# Nanobody design against a bacterial nuclear transport factor 2 family protein

Target sequence: MRPTVETLIKQAYTAFNNRDIDAVLMLMTPDVHWPNGWEGGYVEGHDDVRAYWTRQWKELDPYVQPISIHQREDEKIVVNVRQQVKDKHGKPLFNGMVKHIYTIESGLIKSMEIEY

Starting nanobody, numbered sequentially along the chain: EVQLQASGGGLVQAGGSLRLSCAASGRTLIITAIAWFRQAPGKEREFVTAIFLKRGRTSYTDSVKGRFTISRDNAKNTVYLEMNSLKPEDTAVYYCATMAPTFGANPNDPSVMQYWGQGTQVTVSS

Here is the predicted structure of the unmutated complex.
Amino acid sequence: MRPTVETLIKQAYTAFNNRDIDAVLMLMTPDVHWPNGWEGGYVEGHDDVRAYWTRQWKELDPYVQPISIHQREDEKIVVNVRQQVKDKHGKPLFNGMVKHIYTIESGLIKSMEIEY
Amino acid sequence: EVQLQASGGGLVQAGGSLRLSCAASGRTLIITAIAWFRQAPGKEREFVTAIFLKRGRTSYTDSVKGRFTISRDNAKNTVYLEMNSLKPEDTAVYYCATMAPTFGANPNDPSVMQYWGQGTQVTVSS
Repeated sequence: MRPTVETLIKQAYTAFNNRDIDAVLMLMTPDVHWPNGWEGGYVEGHDDVRAYWTRQWKELDPYVQPISIHQREDEKIVVNVRQQVKDKHGKPLFNGMVKHIYTIESGLIKSMEIEY
Repeated sequence: EVQLQASGGGLVQAGGSLRLSCAASGRTLIITAIAWFRQAPGKEREFVTAIFLKRGRTSYTDSVKGRFTISRDNAKNTVYLEMNSLKPEDTAVYYCATMAPTFGANPNDPSVMQYWGQGTQVTVSS
């Protein structure tokens, strides 16, 4: 795995946890394919990702911590993530490990899938 | 904190219909989806269907598409599973479960379910 890809992935989690939508979108291709786990299905492109996260953050307070990052044989990037979700009053709703599987295109995030 | 009551099971002939109910009580304010799973004797629990509460998107396992319909009652904290054209292969204990707020799009994984009901038996005779 190239060091720039690892840096890219870490920057995406940091920007997300800081609620910096613009910073996260700069790390994604214009046609990014992203899972919508809160409402179901997927969102496509920067406008849809922004709209989705804006709706999510009105009701939820997620925190995503990358624990390990490695490249799979098919060149996809696997991140083991501690996911913590609270409501807006600080009540814990979820705390668990998930895998984020990234496809990188031209140095940017093209897509993500979640495995359990 | 969240309690789920699944009901509506019973014995039915092949080709028949049943309606299952899943009533949620307690704190249900932050639930992303309600899913139905089923477990036949000697088999692992398998995904049947789910409904995402925010926008009403539904998902079905292939073997039930066109036969089963999941819905939500706007006036109640209740989700329904209408099962039509039932087959002996549909015989199982049916469980409803709540999906925790996650970033995953896939309600098929029982490990992301936060609360489970006790289940209701569906038996389809040939």

All structures and binding effects described here are computed, not measured.

## Variant 1

Q: What happens when the nanobody's Thr32 goes to Arg in CDR1 and Gly104 to Leu in CDR3?

A: The variant comes out behind in the prediction, so the starting design remains the parent, the best design so far. Neither docks convincingly, leaving no contacts to explain the difference.

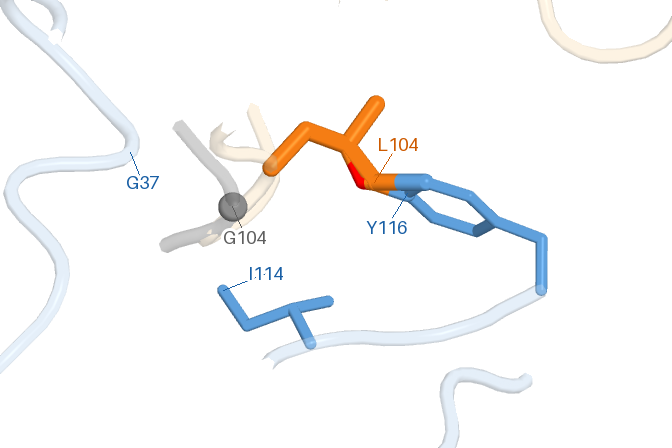
Gly104 to Leu near target Gly37, Ile114 and Tyr116, with the old side chain gray, the new orange and target residues blue. Dashes in these pictures mark polar contacts in a single prediction; the description keeps to bonds found in a majority of the models.

## Variant 2

Q: What does Ala100 to Pro do in CDR3?

A: The modelled interaction gets stronger, making this the new parent. A credible pose appears, with Pro100 against target Phe94. Proline restricts the backbone and may hold the loop in a suitable shape.

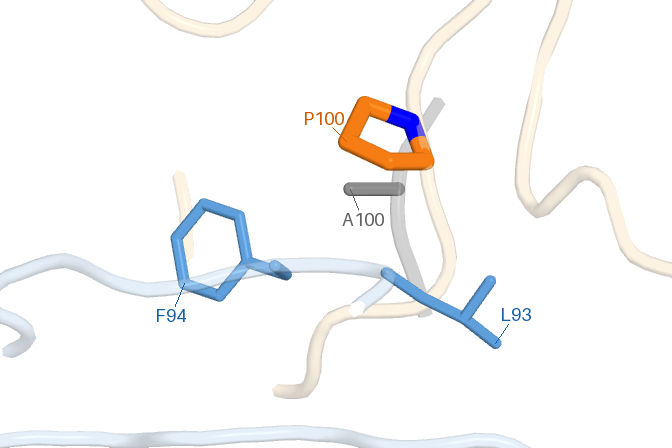
Ala100 to Pro beside target Leu93 and Phe94.

## Variant 3

Q: How does Thr102 to Leu fare in CDR3?

A: It is expected to enhance affinity and is carried forward. Threonine hydrogen-bonded to target Gln83 and touched Phe94. In a shifted pose, leucine nestles among target Trp38, Gln56, Leu60, Pro62 and Val85, while its backbone bonds to Gln83. Filling this largely hydrophobic pocket probably drives the gain.

The nanobody's Phe103 leaves target Trp38 and Gln56, and CDR1 gains contacts: Thr28 with target Lys91 and Leu93, Ile30 with target Trp38.

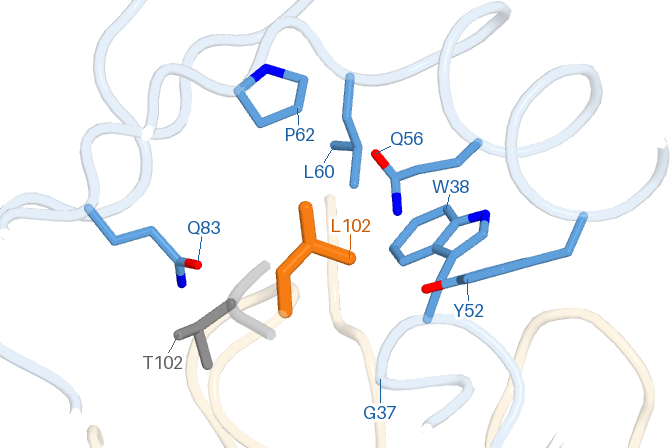
Thr102 to Leu among target Trp38, Gln56, Leu60, Pro62 and Gln83.

## Variant 4

Q: What follows from Lys54 to Asn in CDR2?

A: The swap is expected to hurt, and the parent stays. Both residues touch target Trp38 and Glu39, but the shorter, neutral asparagine gives up lysine's salt bridge to target Glu59, a likely cause.

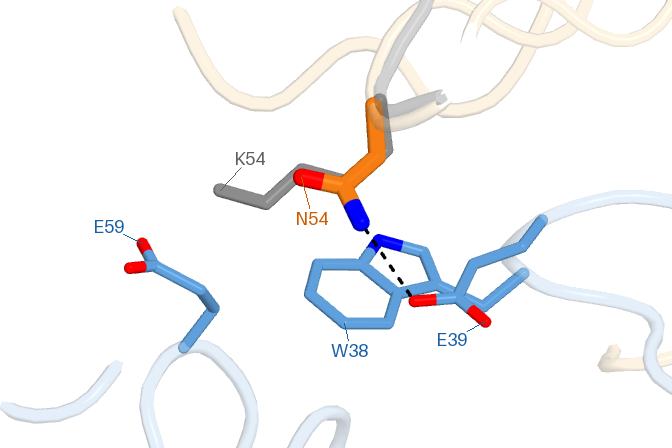
Lys54 to Asn near target Trp38, Glu39 and Glu59.

## Variant 5

Q: What about Arg55 to Pro, also in CDR2?

A: This is predicted to destabilize the complex greatly and is dropped. Proline still touches target Glu39 but cannot make arginine's salt bridge to it. The nanobody's Lys54 also loses packing against target Glu39 and Glu59, suggesting that proline distorts the loop.

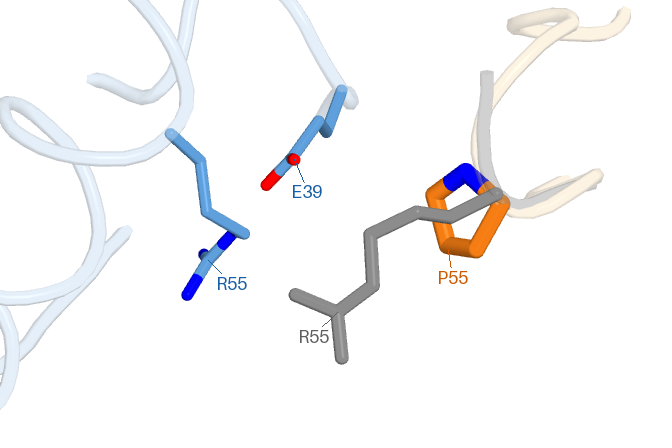
The nanobody's Arg55 to Pro near target Glu39 and Arg55.

## Variant 6

Q: How does Pro100 to Val compare with the parent?

A: It falls far behind in the prediction, so proline stays. Valine also touches target Phe94, but the nanobody's Thr28 and Ile30 lose their packing on target Lys91, Leu93 and Trp38. Proline's value may lie more in loop shape than in direct contact.

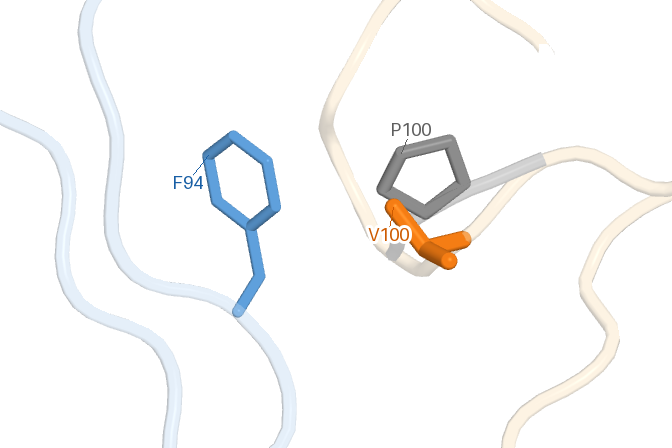
Pro100 to Val beside target Phe94.

## Variant 7

Q: What does Leu102 to Ile change?

A: The modelled interaction gets weaker, and leucine is retained. Isoleucine leaves the pocket for target Phe94 and Tyr116, the nanobody's Phe103 returns to target Trp38 and Gln56, and CDR1 loses packing. Branching nearer the backbone may make the pocket-filling arrangement less favorable in this loop.

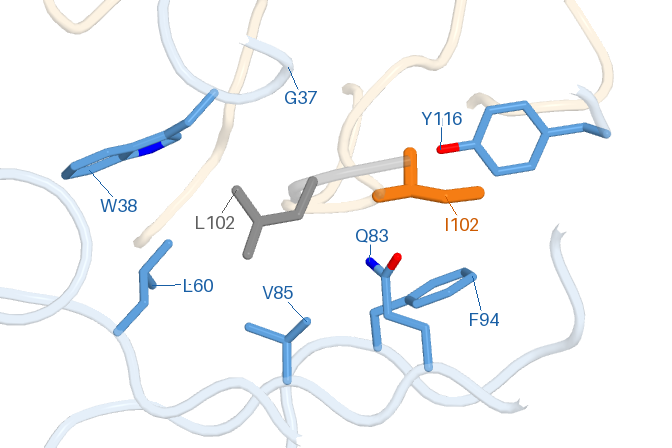
Leu102 to Ile with target Trp38, Leu60, Val85, Phe94 and Tyr116.

## Variant 8

Q: What is the effect of Gln114 to Tyr in CDR3?

A: It is expected to reduce affinity sharply and is not kept. Glutamine's hydrogen bond to the backbone of target Leu93 gives way to ring packing on target Phe94. The nanobody's Pro101 loses contact with target Val85 and Leu93, so the ring may be pushing the loop aside.

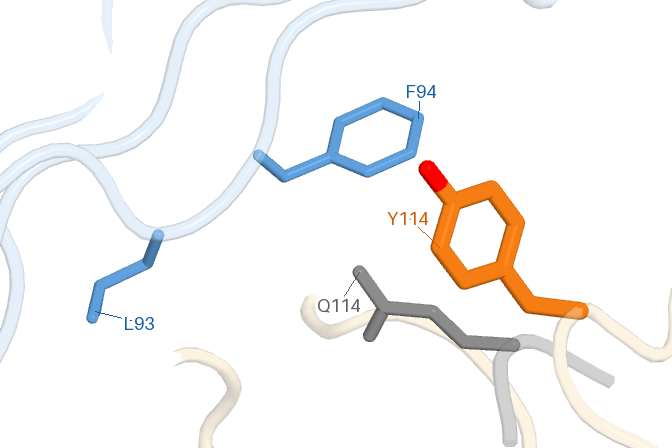
Gln114 to Tyr near target Leu93 and Phe94.

## Variant 9

Q: How does Arg27 to Lys fare in CDR1?

A: The prediction is essentially unchanged, so the parent stays. Both side chains are positive and only graze target Lys91, so little is likely at stake.

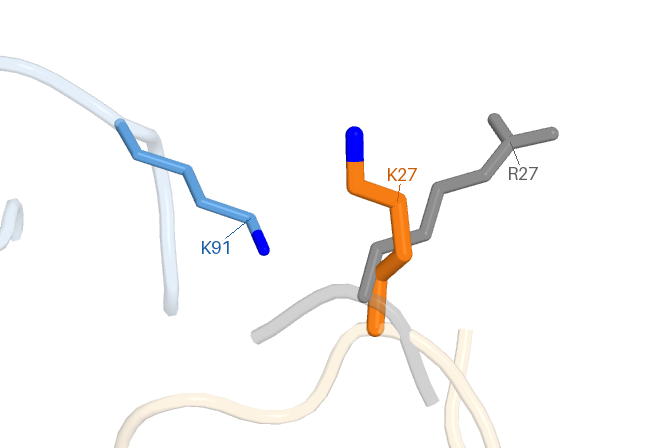
Arg27 to Lys near target Lys91.

## Variant 10

Q: What happens when Leu102 to Ile is paired with Phe103 to Tyr?

A: The pair comes out about level in the prediction and is not adopted. This time isoleucine occupies the pocket, missing target Trp38 but making a backbone hydrogen bond with target Gly37. Tyrosine keeps phenylalanine's contacts with target Phe94, Val98 and Tyr116, and its backbone bonds to Tyr116. Comparison with variant 7 suggests that tyrosine offsets isoleucine's cost.

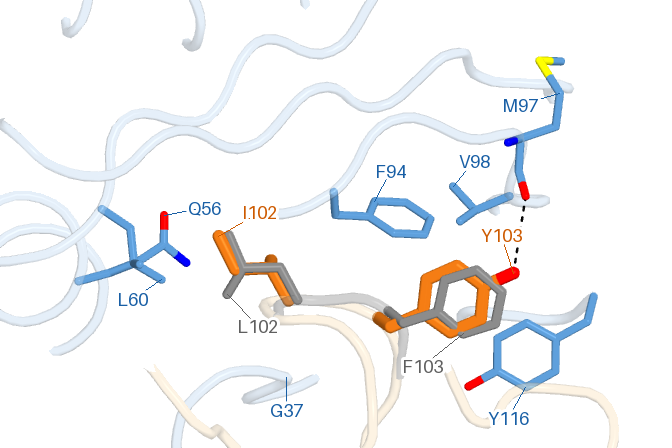
Leu102 to Ile and Phe103 to Tyr with target Gly37, Leu60, Phe94, Val98 and Tyr116.

## Variant 11

Q: What do Thr28 to Gly in CDR1 and Ser111 to Asp in CDR3 do together?

A: Predicted affinity hardly moves, and the parent stands. Glycine loses threonine's packing on target Lys91 and Leu93, though its backbone hydrogen-bonds to Lys91. Aspartate bonds to and rests against target Tyr116, which serine only brushed. The effects may cancel, or both may be small.

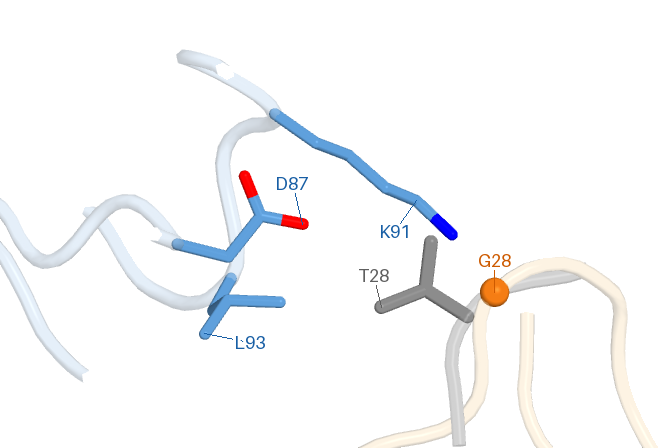
Thr28 to Gly near target Asp87, Lys91 and Leu93.

## Variant 12

Q: What about Thr28 to Gln alone?

A: The modelled interaction stays about as strong, so threonine remains. Glutamine keeps contact with target Leu93 but loses Lys91, and the nanobody's Asp109 loses its hydrogen bond to target Tyr116. These contacts seem dispensable.

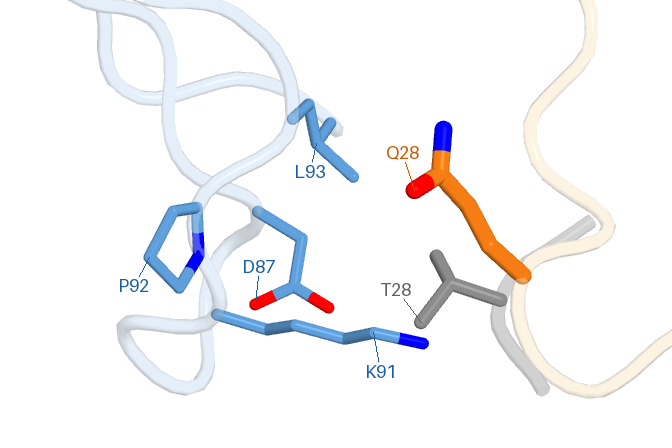
Thr28 to Gln near target Lys91 and Leu93.

## Variant 13

Q: How does the nanobody respond to Arg55 to Lys?

A: Little change in affinity is expected, and the parent is kept. Like arginine, lysine forms a salt bridge with target Glu39 while lying near the target's own positive Arg55. Either long, positive side chain appears to serve.

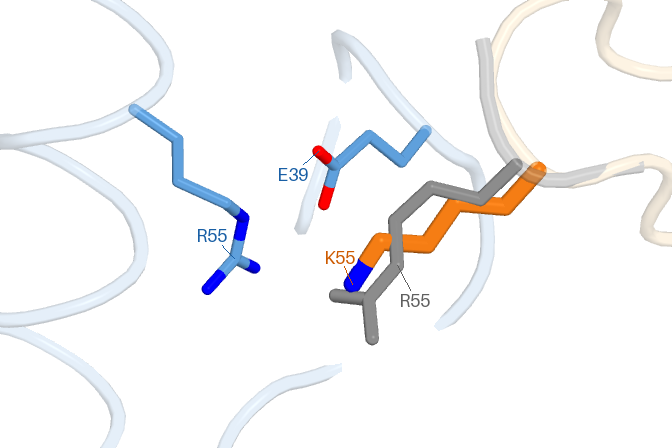
The nanobody's Arg55 to Lys near target Glu39 and Arg55.

## Variant 14

Q: What does Gln114 to Trp do?

A: The modelled interaction gets much weaker, so glutamine stays. Like tyrosine, tryptophan trades the hydrogen bond with target Leu93 for contact with Phe94, and the nanobody's Thr28 and Ile30 lose packing. Large rings probably crowd this position.

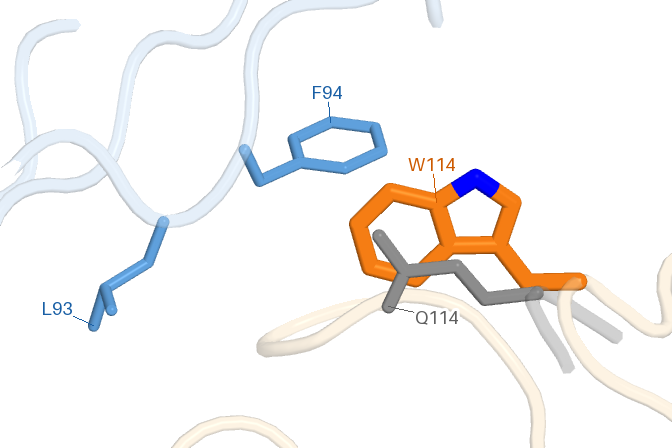
Gln114 to Trp near target Leu93 and Phe94.

## Variant 15

Q: How do Pro100 to Phe and Ser111 to Lys fare together?

A: They come out behind in the prediction and are discarded. Phenylalanine still meets target Phe94, and lysine makes fuller contact with target Tyr116 than serine did. CDR1 loses the same packing as in variant 6, which points toward the missing proline, although the swaps cannot be separated.

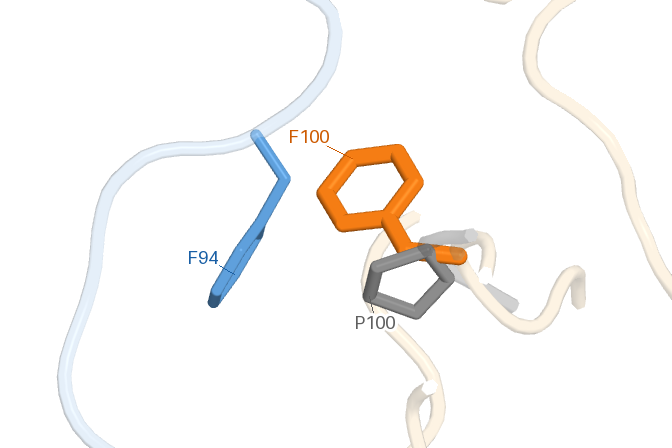
Pro100 to Phe beside target Phe94.

## Variant 16

Q: What follows from Phe52 to Arg in CDR2 with Asp109 to Val in CDR3?

A: The pair is predicted to destabilize the complex severely, so the parent holds. Phenylalanine lay against target Glu39 and Gly40, and aspartate hydrogen-bonded to target Tyr116. Now no reliable pose emerges. Variant 12 tolerated losing that bond, which casts suspicion on the swap at 52 without isolating it.

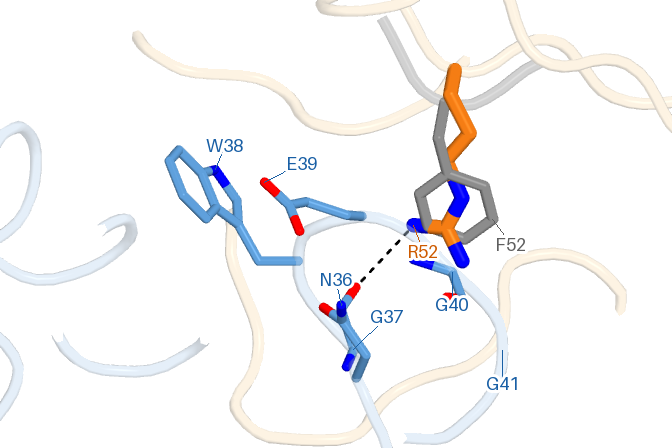
Phe52 to Arg near target Trp38, Glu39 and Gly40.

## Variant 17

Q: What do Phe103 to Leu and Val112 to Arg do in CDR3?

A: Together they are expected to help, and both are kept. Leucine retains target Phe94 and Tyr116 but releases Val98. Arginine touches Tyr116 as valine did and reaches the backbone of target Ile114 with a hydrogen bond.

The nanobody's Pro101 gains contact with target Trp38, and Leu102 with target Gly37, while its Asp109 and Gln114 lose their hydrogen bonds to the target. The loop may be seated better, but neither swap can be credited alone.

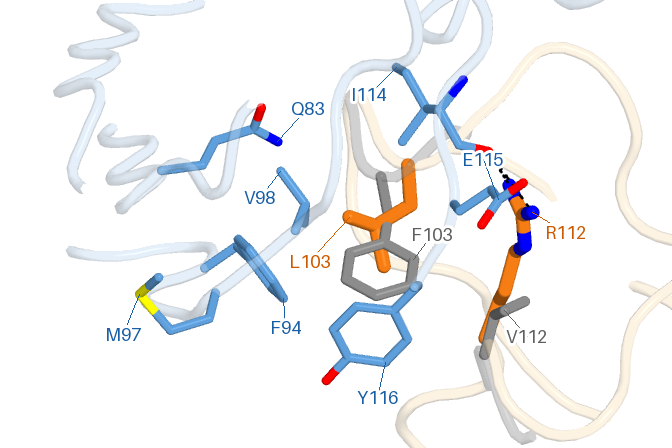
Phe103 to Leu and Val112 to Arg near target Phe94, Val98, Ile114 and Tyr116.

## The best design

Variant 17 is the best overall, with a confidently modelled interface and a predicted interaction far stronger than at the start. It carries Ala100 to Pro, Thr102 to Leu, Phe103 to Leu and Val112 to Arg.

Final sequence: EVQLQASGGGLVQAGGSLRLSCAASGRTLIITAIAWFRQAPGKEREFVTAIFLKRGRTSYTDSVKGRFTISRDNAKNTVYLEMNSLKPEDTAVYYCATMPPLLGANPNDPSRMQYWGQGTQVTVSS

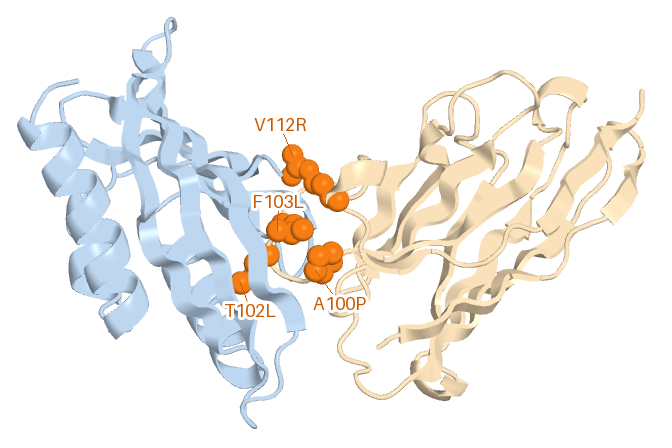
The final complex, with the target pale blue, the nanobody pale orange and side chains that differ from the start as orange spheres.

## What this target wants from a binder

The predictions favor a CDR3 built around hydrophobic contacts. Leucine at 102 fills the pocket lined by target Trp38, Leu60, Pro62 and Val85, with backbone hydrogen bonds to target Gly37 and Gln83. Proline is preferred at 100, and Pro101 adds packing beside it. Position 103 suits a hydrophobic side chain against target Phe94 and Tyr116, with leucine there and arginine at 112 the best pairing tried.

In CDR2, the predictions favor positive side chains facing the target's glutamates: lysine at 54 for Glu59, and arginine or lysine at 55 for Glu39. Phe52 is worth keeping against target Glu39 and Gly40. In CDR1, Ile30 and Thr32 rest on target Trp38, while positions 27 and 28 tolerate the swaps tried.

The predictions argue against replacing Pro100, removing the positive charge at 54 or 55, using isoleucine at 102 without a compensating swap, or placing a large aromatic ring at the nanobody's position 114.